# Mutations in a nanobody designed against a Russulaceae protease propeptide/inhibitor

A tryptophan on a loop is the most distinctive residue of this site on the protease propeptide/inhibitor from Russulaceae. The site also includes a helix bearing both acidic and nonpolar side chains. All structures and binding effects described here are predicted by a model, and none is an experimental finding.

Target sequence: MAPITYKDKRYTIVFKNEVTEETVVKYMTDVVDAGGRLTQTYDWFLNGFCAAIPELHLQLLKSNNEIDYIEPEGLPKRL

Starting nanobody (VHH): DVQLQASGGGSVQAGGSLRLSCVASQNIFYSYGVGWYRQVPGSQRERVALIVGGEPLYAGSVEGRFTISRDNAKNSIYLQMNNLKPEDSAVYYCRAFSDTSYWGQGTQVTVSS

Computed backbone of the complex, before any changes:
Amino acid sequence: MAPITYKDKRYTIVFKNEVTEETVVKYMTDVVDAGGRLTQTYDWFLNGFCAAIPELHLQLLKSNNEIDYIEPEGLPKRL
Amino acid sequence: DVQLQASGGGSVQAGGSLRLSCVASQNIFYSYGVGWYRQVPGSQRERVALIVGGEPLYAGSVEGRFTISRDNAKNSIYLQMNNLKPEDSAVYYCRAFSDTSYWGQGTQVTVSS
Repeated sequence: MAPITYKDKRYTIVFKNEVTEETVVKYMTDVVDAGGRLTQTYDWFLNGFCAAIPELHLQLLKSNNEIDYIEPEGLPKRL
Repeated sequence: DVQLQASGGGSVQAGGSLRLSCVASQNIFYSYGVGWYRQVPGSQRERVALIVGGEPLYAGSVEGRFTISRDNAKNSIYLQMNNLKPEDSAVYYCRAFSDTSYWGQGTQVTVSS
């Protein structure tokens, strides 16, 4: 484990509408396996999750075409 | 095929406690995720609690009052519900995430004032 002396930054991950909840949960599992921490699930209308995510894993998520957008902590205004 | 059996529902006065149990016919609860959902007639089923990658997550309305747990040796998950409120009245369903979702049949929780 690389000890970055600061806590991982928190993000909201929002998936495209066609992505199933099963797939979203798989991504949540991957974040935890990478050393992240899930913080709180959003309301049912948000297809996604919030987590503290290690930077290396965040870069993997950014390259994924199933994700609509990723926003730093501070709730997104998008529907 | 995988079958989930939920139990432990019932009637209780506000402030009371209940413990829900869900047992699977196969050992699937450590794969992706497991959880409890609830549904009030006329509404969509809503997430109550999940365990994902060993991390428990809760809806804001139940955080601090409900505890989800897992016993892989018994192929079971549990929902300990404390300080129950009338708003918690619903049919509660367990769910296991795999290639698809597996759902329990539901167990009724009724909380009276």

Numbering is sequential along each chain and follows no antibody convention. All mutations are in the binder, and each mutant is compared with the template, the best design up to that point.

## 1. P56K

P56K, in CDR2, is predicted to be helpful. Neither proline nor lysine keeps a steady contact with the target, although the neighbouring binder residue E55 gains packing against target L38. Removing the proline ring may let the loop settle differently. K56 is carried forward.

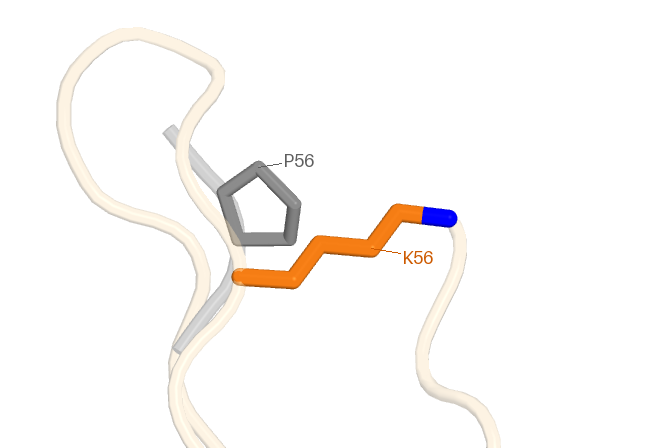
P56K, with the old side chain gray and the new one orange; target residues, blue in close-ups, are too distant to be drawn here. Throughout, dashed lines are the polar contacts of just the one model drawn; the text follows the consensus of the predictions, so the two can differ.

## 2. L57Y

Computed binding goes down sharply with L57Y. In the template, this CDR2 leucine rests against target L38, whereas the mutant cannot be placed reliably on the target. The larger, more rigid tyrosine probably fits this nonpolar contact poorly. The template keeps L57.

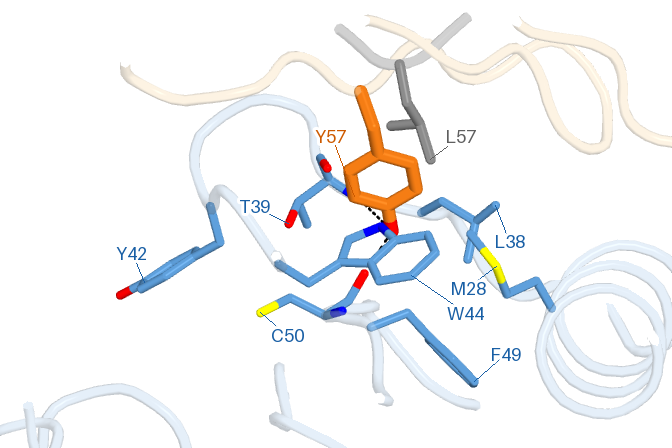
L57Y, with target residues including M28, L38, T39, Y42 and W44.

## 3. E55S, L57A, R95S and S101N

Together, E55S, L57A, R95S and S101N are predicted to be harmful. In CDR2, S55 and A57 still touch target L38, and S55 adds a hydrogen bond to its backbone. In CDR3, N101 preserves a hydrogen bond to target E22, but S95 loses the arginine's salt bridges to target E21 and E22. Binder E46 also comes close to the like charge of target D43.

Poorer charge pairing is a plausible cause, though no mutation is tested alone. The template is unchanged.

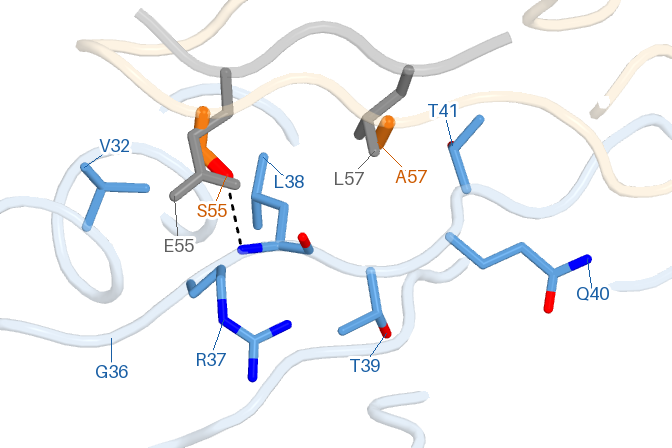
L57A and E55S, with target V32 and the stretch from G36 to T41.

## 4. T100H

T100H is predicted to be harmless, leaving binding about the same. Threonine and histidine alike only graze target E22, which suggests that this CDR3 side chain contributes little. The template retains T100.

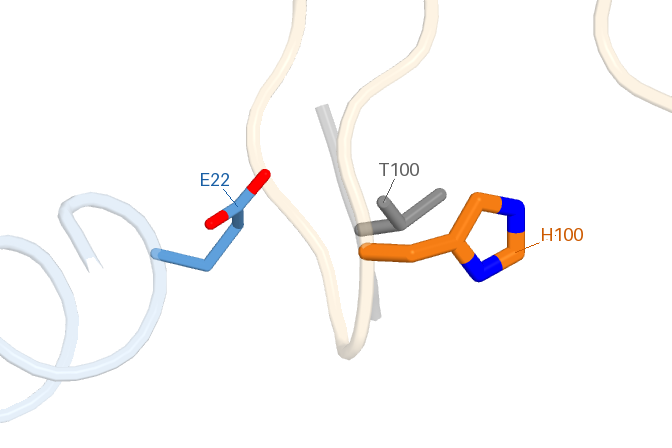
T100H, with target E22.

## 5. G33S

With G33S in CDR1, computed binding goes up. Glycine has no lasting contact, and serine only brushes V25 and T29 on the target helix. More changes elsewhere: binder Y58 forms backbone-to-backbone hydrogen bonds with target Q40 and Y42, and binder D99 gains a salt bridge to target K26 as binder Y32 loses its packing there.

Serine is less flexible than glycine and may act indirectly, by adjusting how the nanobody sits. S33 joins the template.

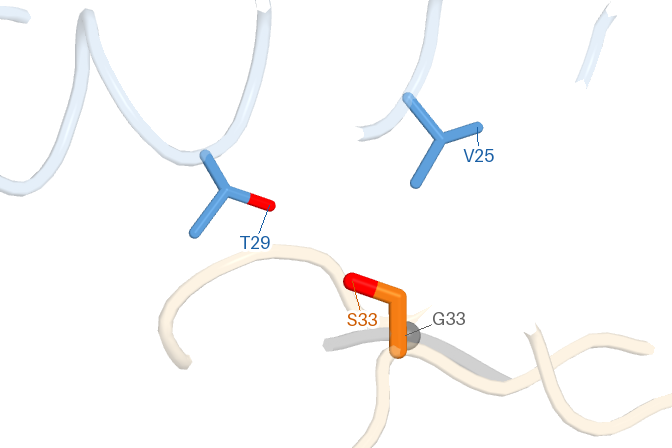
G33S, with target V25 and T29.

## 6. L50N

L50N is predicted to be very harmful. This CDR2 leucine has no persistent contact with the target, yet the asparagine mutant has no dependable bound arrangement. Direct contacts do not explain the result. Leucine may support the binder's own surface through nonpolar packing that an amide cannot supply. L50 stays.

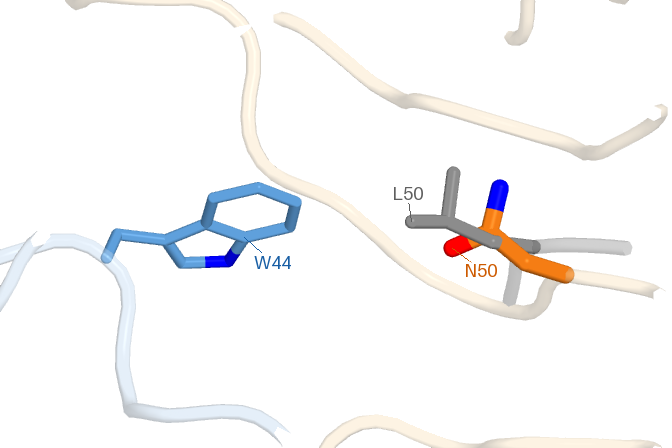
L50N, with target W44.

## 7. S101I

S101I sends computed binding down steeply. In the template, this CDR3 serine hydrogen-bonds to target E22 through both backbone and side chain; with isoleucine, the binder's placement becomes uncertain. A branched hydrocarbon cannot replace the hydroxyl as a partner for the carboxylate, and may crowd it as well. The mutation is dropped.

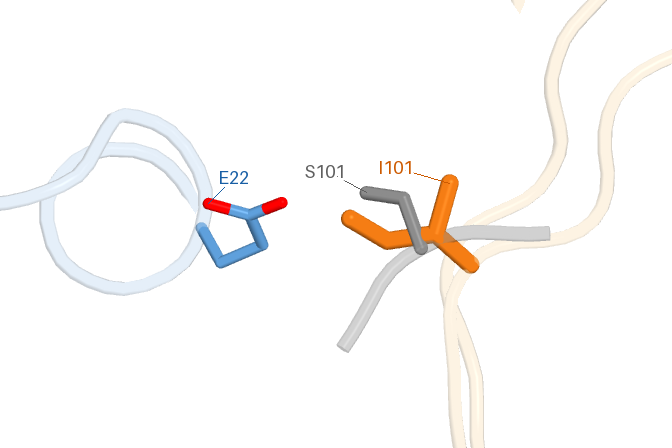
S101I, with target E22.

## 8. L50W, A59M, D99Q and T100H

The combination of L50W, A59M, D99Q and T100H is predicted to be strongly harmful. Binder W50 reaches target E21, V25 and M28, but M59 loses alanine's light touch on target T41, and Q99 lacks the salt bridge to target K26. Binder H100 stays peripheral. Hydrogen bonds from binder Y58 and E63 to the target's Q40–Y42 stretch disappear.

The bulky tryptophan may gain the helix at the cost of displacing the binder from the loop, although its effect is not isolated. None of these mutations is kept.

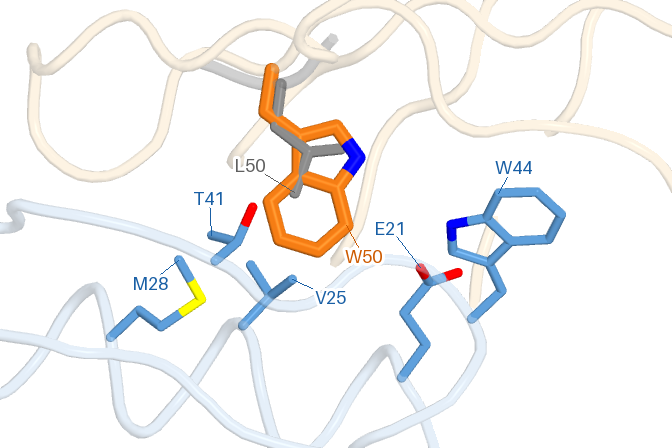
L50W, with target E21, V25, M28, T41 and W44.

## 9. S33I, R95K, D99S and S101H

Computed binding goes far down with S33I, R95K, D99S and S101H. No trustworthy complex emerges, so the new contacts are unknown. The mutations alter the CDR3 residues that pair with target E21, E22 and K26, and add bulk in CDR1 beside target V25 and T29. Lysine keeps arginine's charge but lacks its broad hydrogen-bonding group. Any of these changes could contribute, and the template stands.

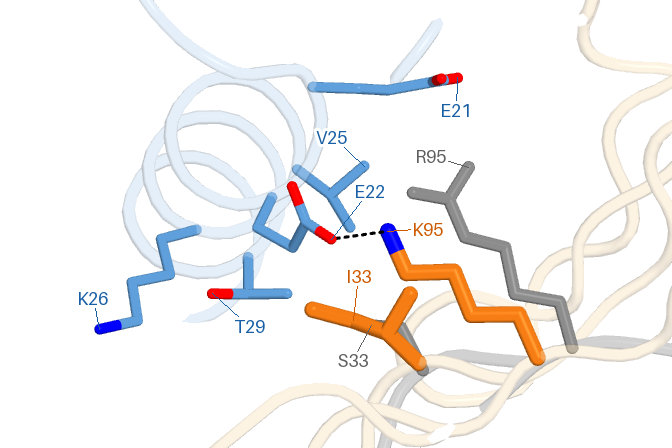
S33I and R95K, with target E21, E22, V25, K26 and T29.

## 10. G53R and D99E

The pair G53R and D99E is predicted to be helpful. Where glycine scarcely reaches target V32, R53 in CDR2 lies along target T29, V32 and D33 and forms a salt bridge with D33. Arginine suits this part of the helix, offering a hydrocarbon stem to the valine and a positive tip to the aspartate.

In CDR3, E99 gives up the salt bridge to target K26, and hydrogen bonds to target Q40 and T41 are lost elsewhere. The contacts point to R53 as the likelier source of the gain, but the mutations are not separated. Both enter the template.

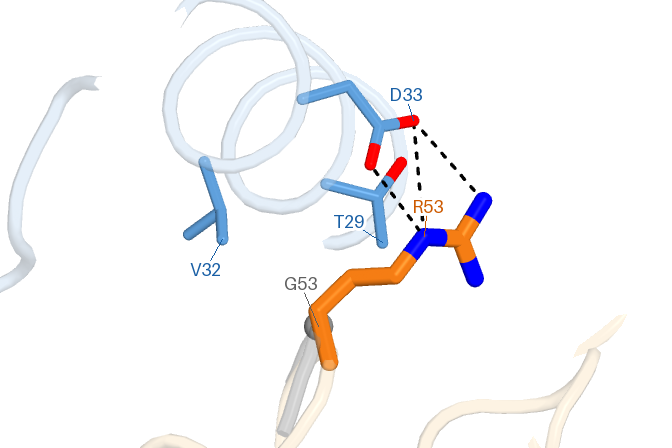
G53R, with target T29, V32 and D33.

## 11. F97M and T100P

When F97M and T100P are combined in CDR3, computed binding goes down. Methionine keeps phenylalanine's packing against target E21 and V25 but loses that against E22, which proline, like threonine, only skims. A new salt bridge from binder E99 to target K26 does not compensate. Either the lost packing or a loop constrained by proline could be responsible, and neither mutation is retained.

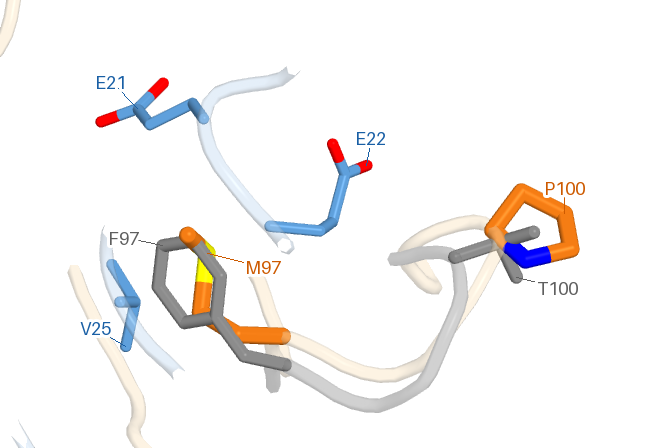
F97M and T100P, with target E21, E22 and V25.

## 12. V52I, E55P, Y58F and S98R

The mutant carrying V52I, E55P, Y58F and S98R shows a large drop in computed binding. In the template, binder V52 nestles against target M28, T29 and L38, while binder E55 lies against target R37 and hydrogen-bonds to the L38 backbone. Binder Y58 and S98 make little or no contact.

The mutant has no well-defined position on the target. Extra bulk at 52 or a proline at 55 may disturb the fit of CDR2, but the cause is unresolved. The template remains as it is.

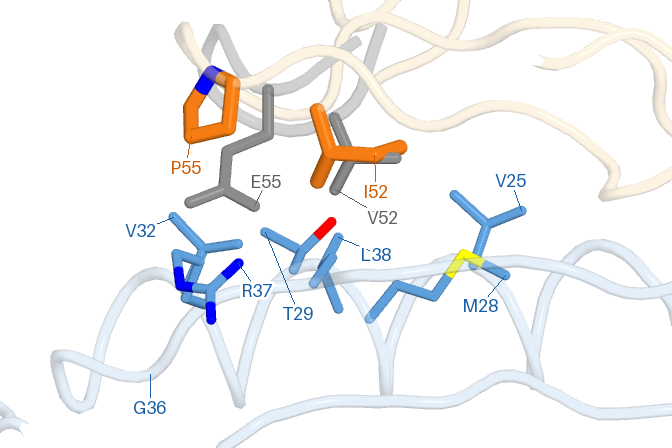
V52I and E55P, with target residues including M28, T29, V32, R37 and L38.

## 13. L57G and F97Y

L57G with F97Y is predicted to be very harmful. Glycine leaves only a trace of leucine's contact with target L38. Binder Y97 hydrogen-bonds to target E21, while binder R95 loses its salt bridge to that glutamate. Binder E55 also loses its hydrogen bond to target L38, and the backbone of binder S101 its bond to target E22.

The tyrosine hydroxyl may compete with R95, and glycine may loosen CDR2. Neither is carried forward.

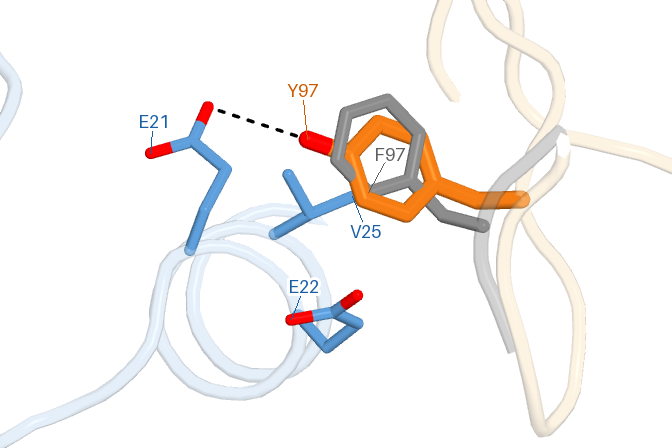
F97Y, with target E21, E22 and V25.

## 14. R53I

R53I alone takes computed binding down a long way. It removes the arginine that lies along the target helix and pairs with target D33, and no reliable complex is predicted. Because earlier templates tolerate glycine here, lost charge is probably only part of the reason; isoleucine's branching near the backbone may also suit the loop poorly. R53 is retained.

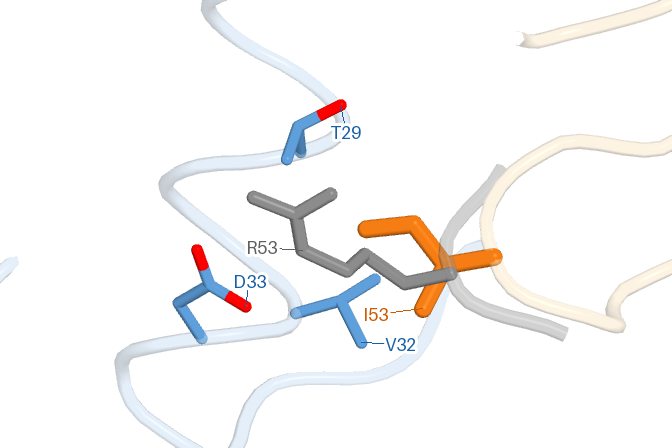
R53I, with target T29, V32 and D33.

## 15. G54E, A59Y, F97I and S98K

Together, G54E, A59Y, F97I and S98K are predicted to be helpful. Alanine at CDR2 position 59 makes no steady contact, whereas tyrosine packs against target T41, Y42 and W44. The binder framework closes on the same loop: Q44 and E46 meet target W44, and R47 hydrogen-bonds to the backbone of target L46.

Binder I97 still covers target E22 and V25, though no longer E21, and binder S101 loses its backbone hydrogen bond to target E22. Binder E54 and K98 make little or no contact. Better coverage of the aromatic loop is a reasonable explanation, although no single mutation can be credited. All four pass into the template.

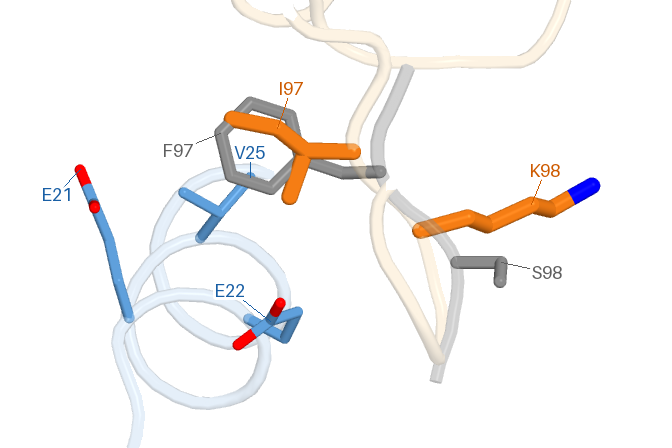
F97I and S98K, with target E21, E22 and V25.

## 16. K98H

Computed binding is essentially unchanged by K98H. Both side chains make only glancing contact with target E22, so a full positive charge seems unnecessary at this CDR3 position. The template keeps K98.

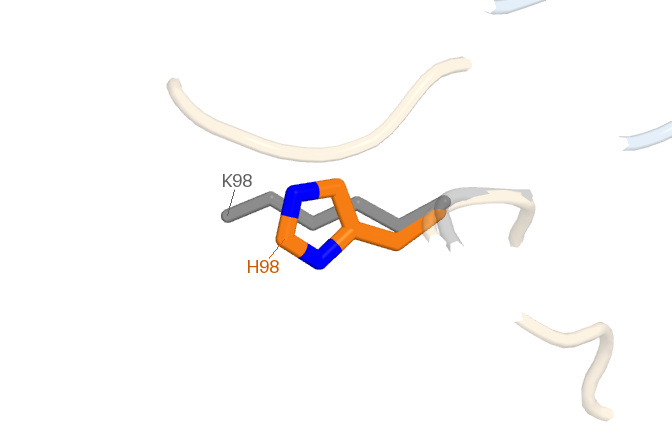
K98H, with no target residue near enough to be drawn.

## 17. R95I and E99F

R95I and E99F are jointly predicted to be harmful. Isoleucine loses the salt bridges to target E21 and E22, while phenylalanine, like the glutamate it replaces, hardly reaches E22. Some framework contacts with target W44 are also lost. As in mutant 3, removing R95 plausibly deprives the acidic patch of a countercharge, though again it is not the only change. The mutations are not kept.

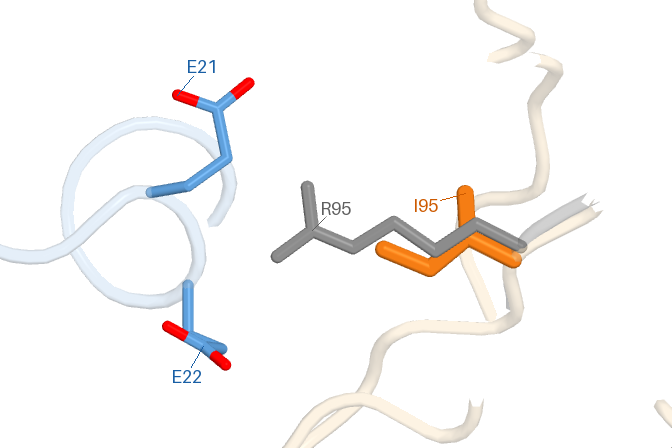
R95I, with target E21 and E22.

## The final design and what the target favors

The best design overall is mutant 15, which carries G33S, G53R, G54E, P56K, A59Y, F97I, S98K and D99E. Its computed binding is far better than that of the starting nanobody, and its interface is predicted with confidence.

Final sequence: DVQLQASGGGSVQAGGSLRLSCVASQNIFYSYSVGWYRQVPGSQRERVALIVREEKLYYGSVEGRFTISRDNAKNSIYLQMNNLKPEDSAVYYCRAIKETSYWGQGTQVTVSS

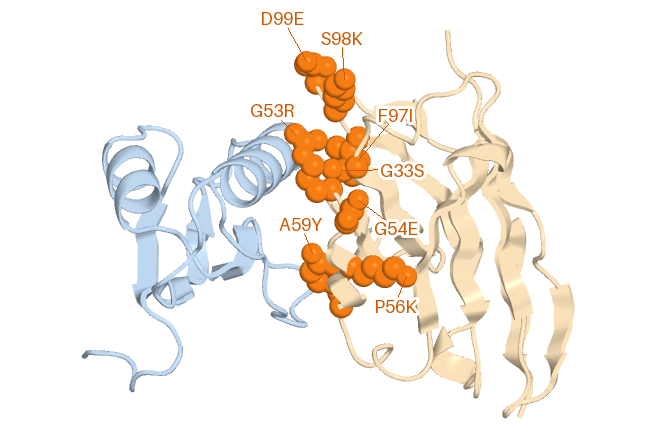
The final complex, with the target pale blue, the binder pale orange and side chains that differ from the start shown as orange spheres.

Along the target helix, the predictions favor positive charge at both ends and nonpolar packing between them. Binder R47 and R95 form salt bridges at the target's E21–E22 patch, supported by hydrogen bonds from binder Y37 and S101, while binder R53 pairs with target D33. In between, binder V52 covers target M28 and T29, and isoleucine or phenylalanine at binder position 97 covers target V25.

Along the target loop, they favor leucine at binder position 57 against target L38, with binder E55 bonding to the backbone there. The preferred design also places binder Y59 and nearby framework residues against target Y42 and W44. Binder S33, L50 and K56 are favored despite little direct contact, and peripheral positions 98 and 100 each tolerate histidine.

The clearest changes to avoid, according to the predictions, are tyrosine at binder position 57, asparagine at 50, and isoleucine at 53 or 101. Replacing R95 or shortening L57 also appears unfavorable, although that evidence comes only from combined mutations.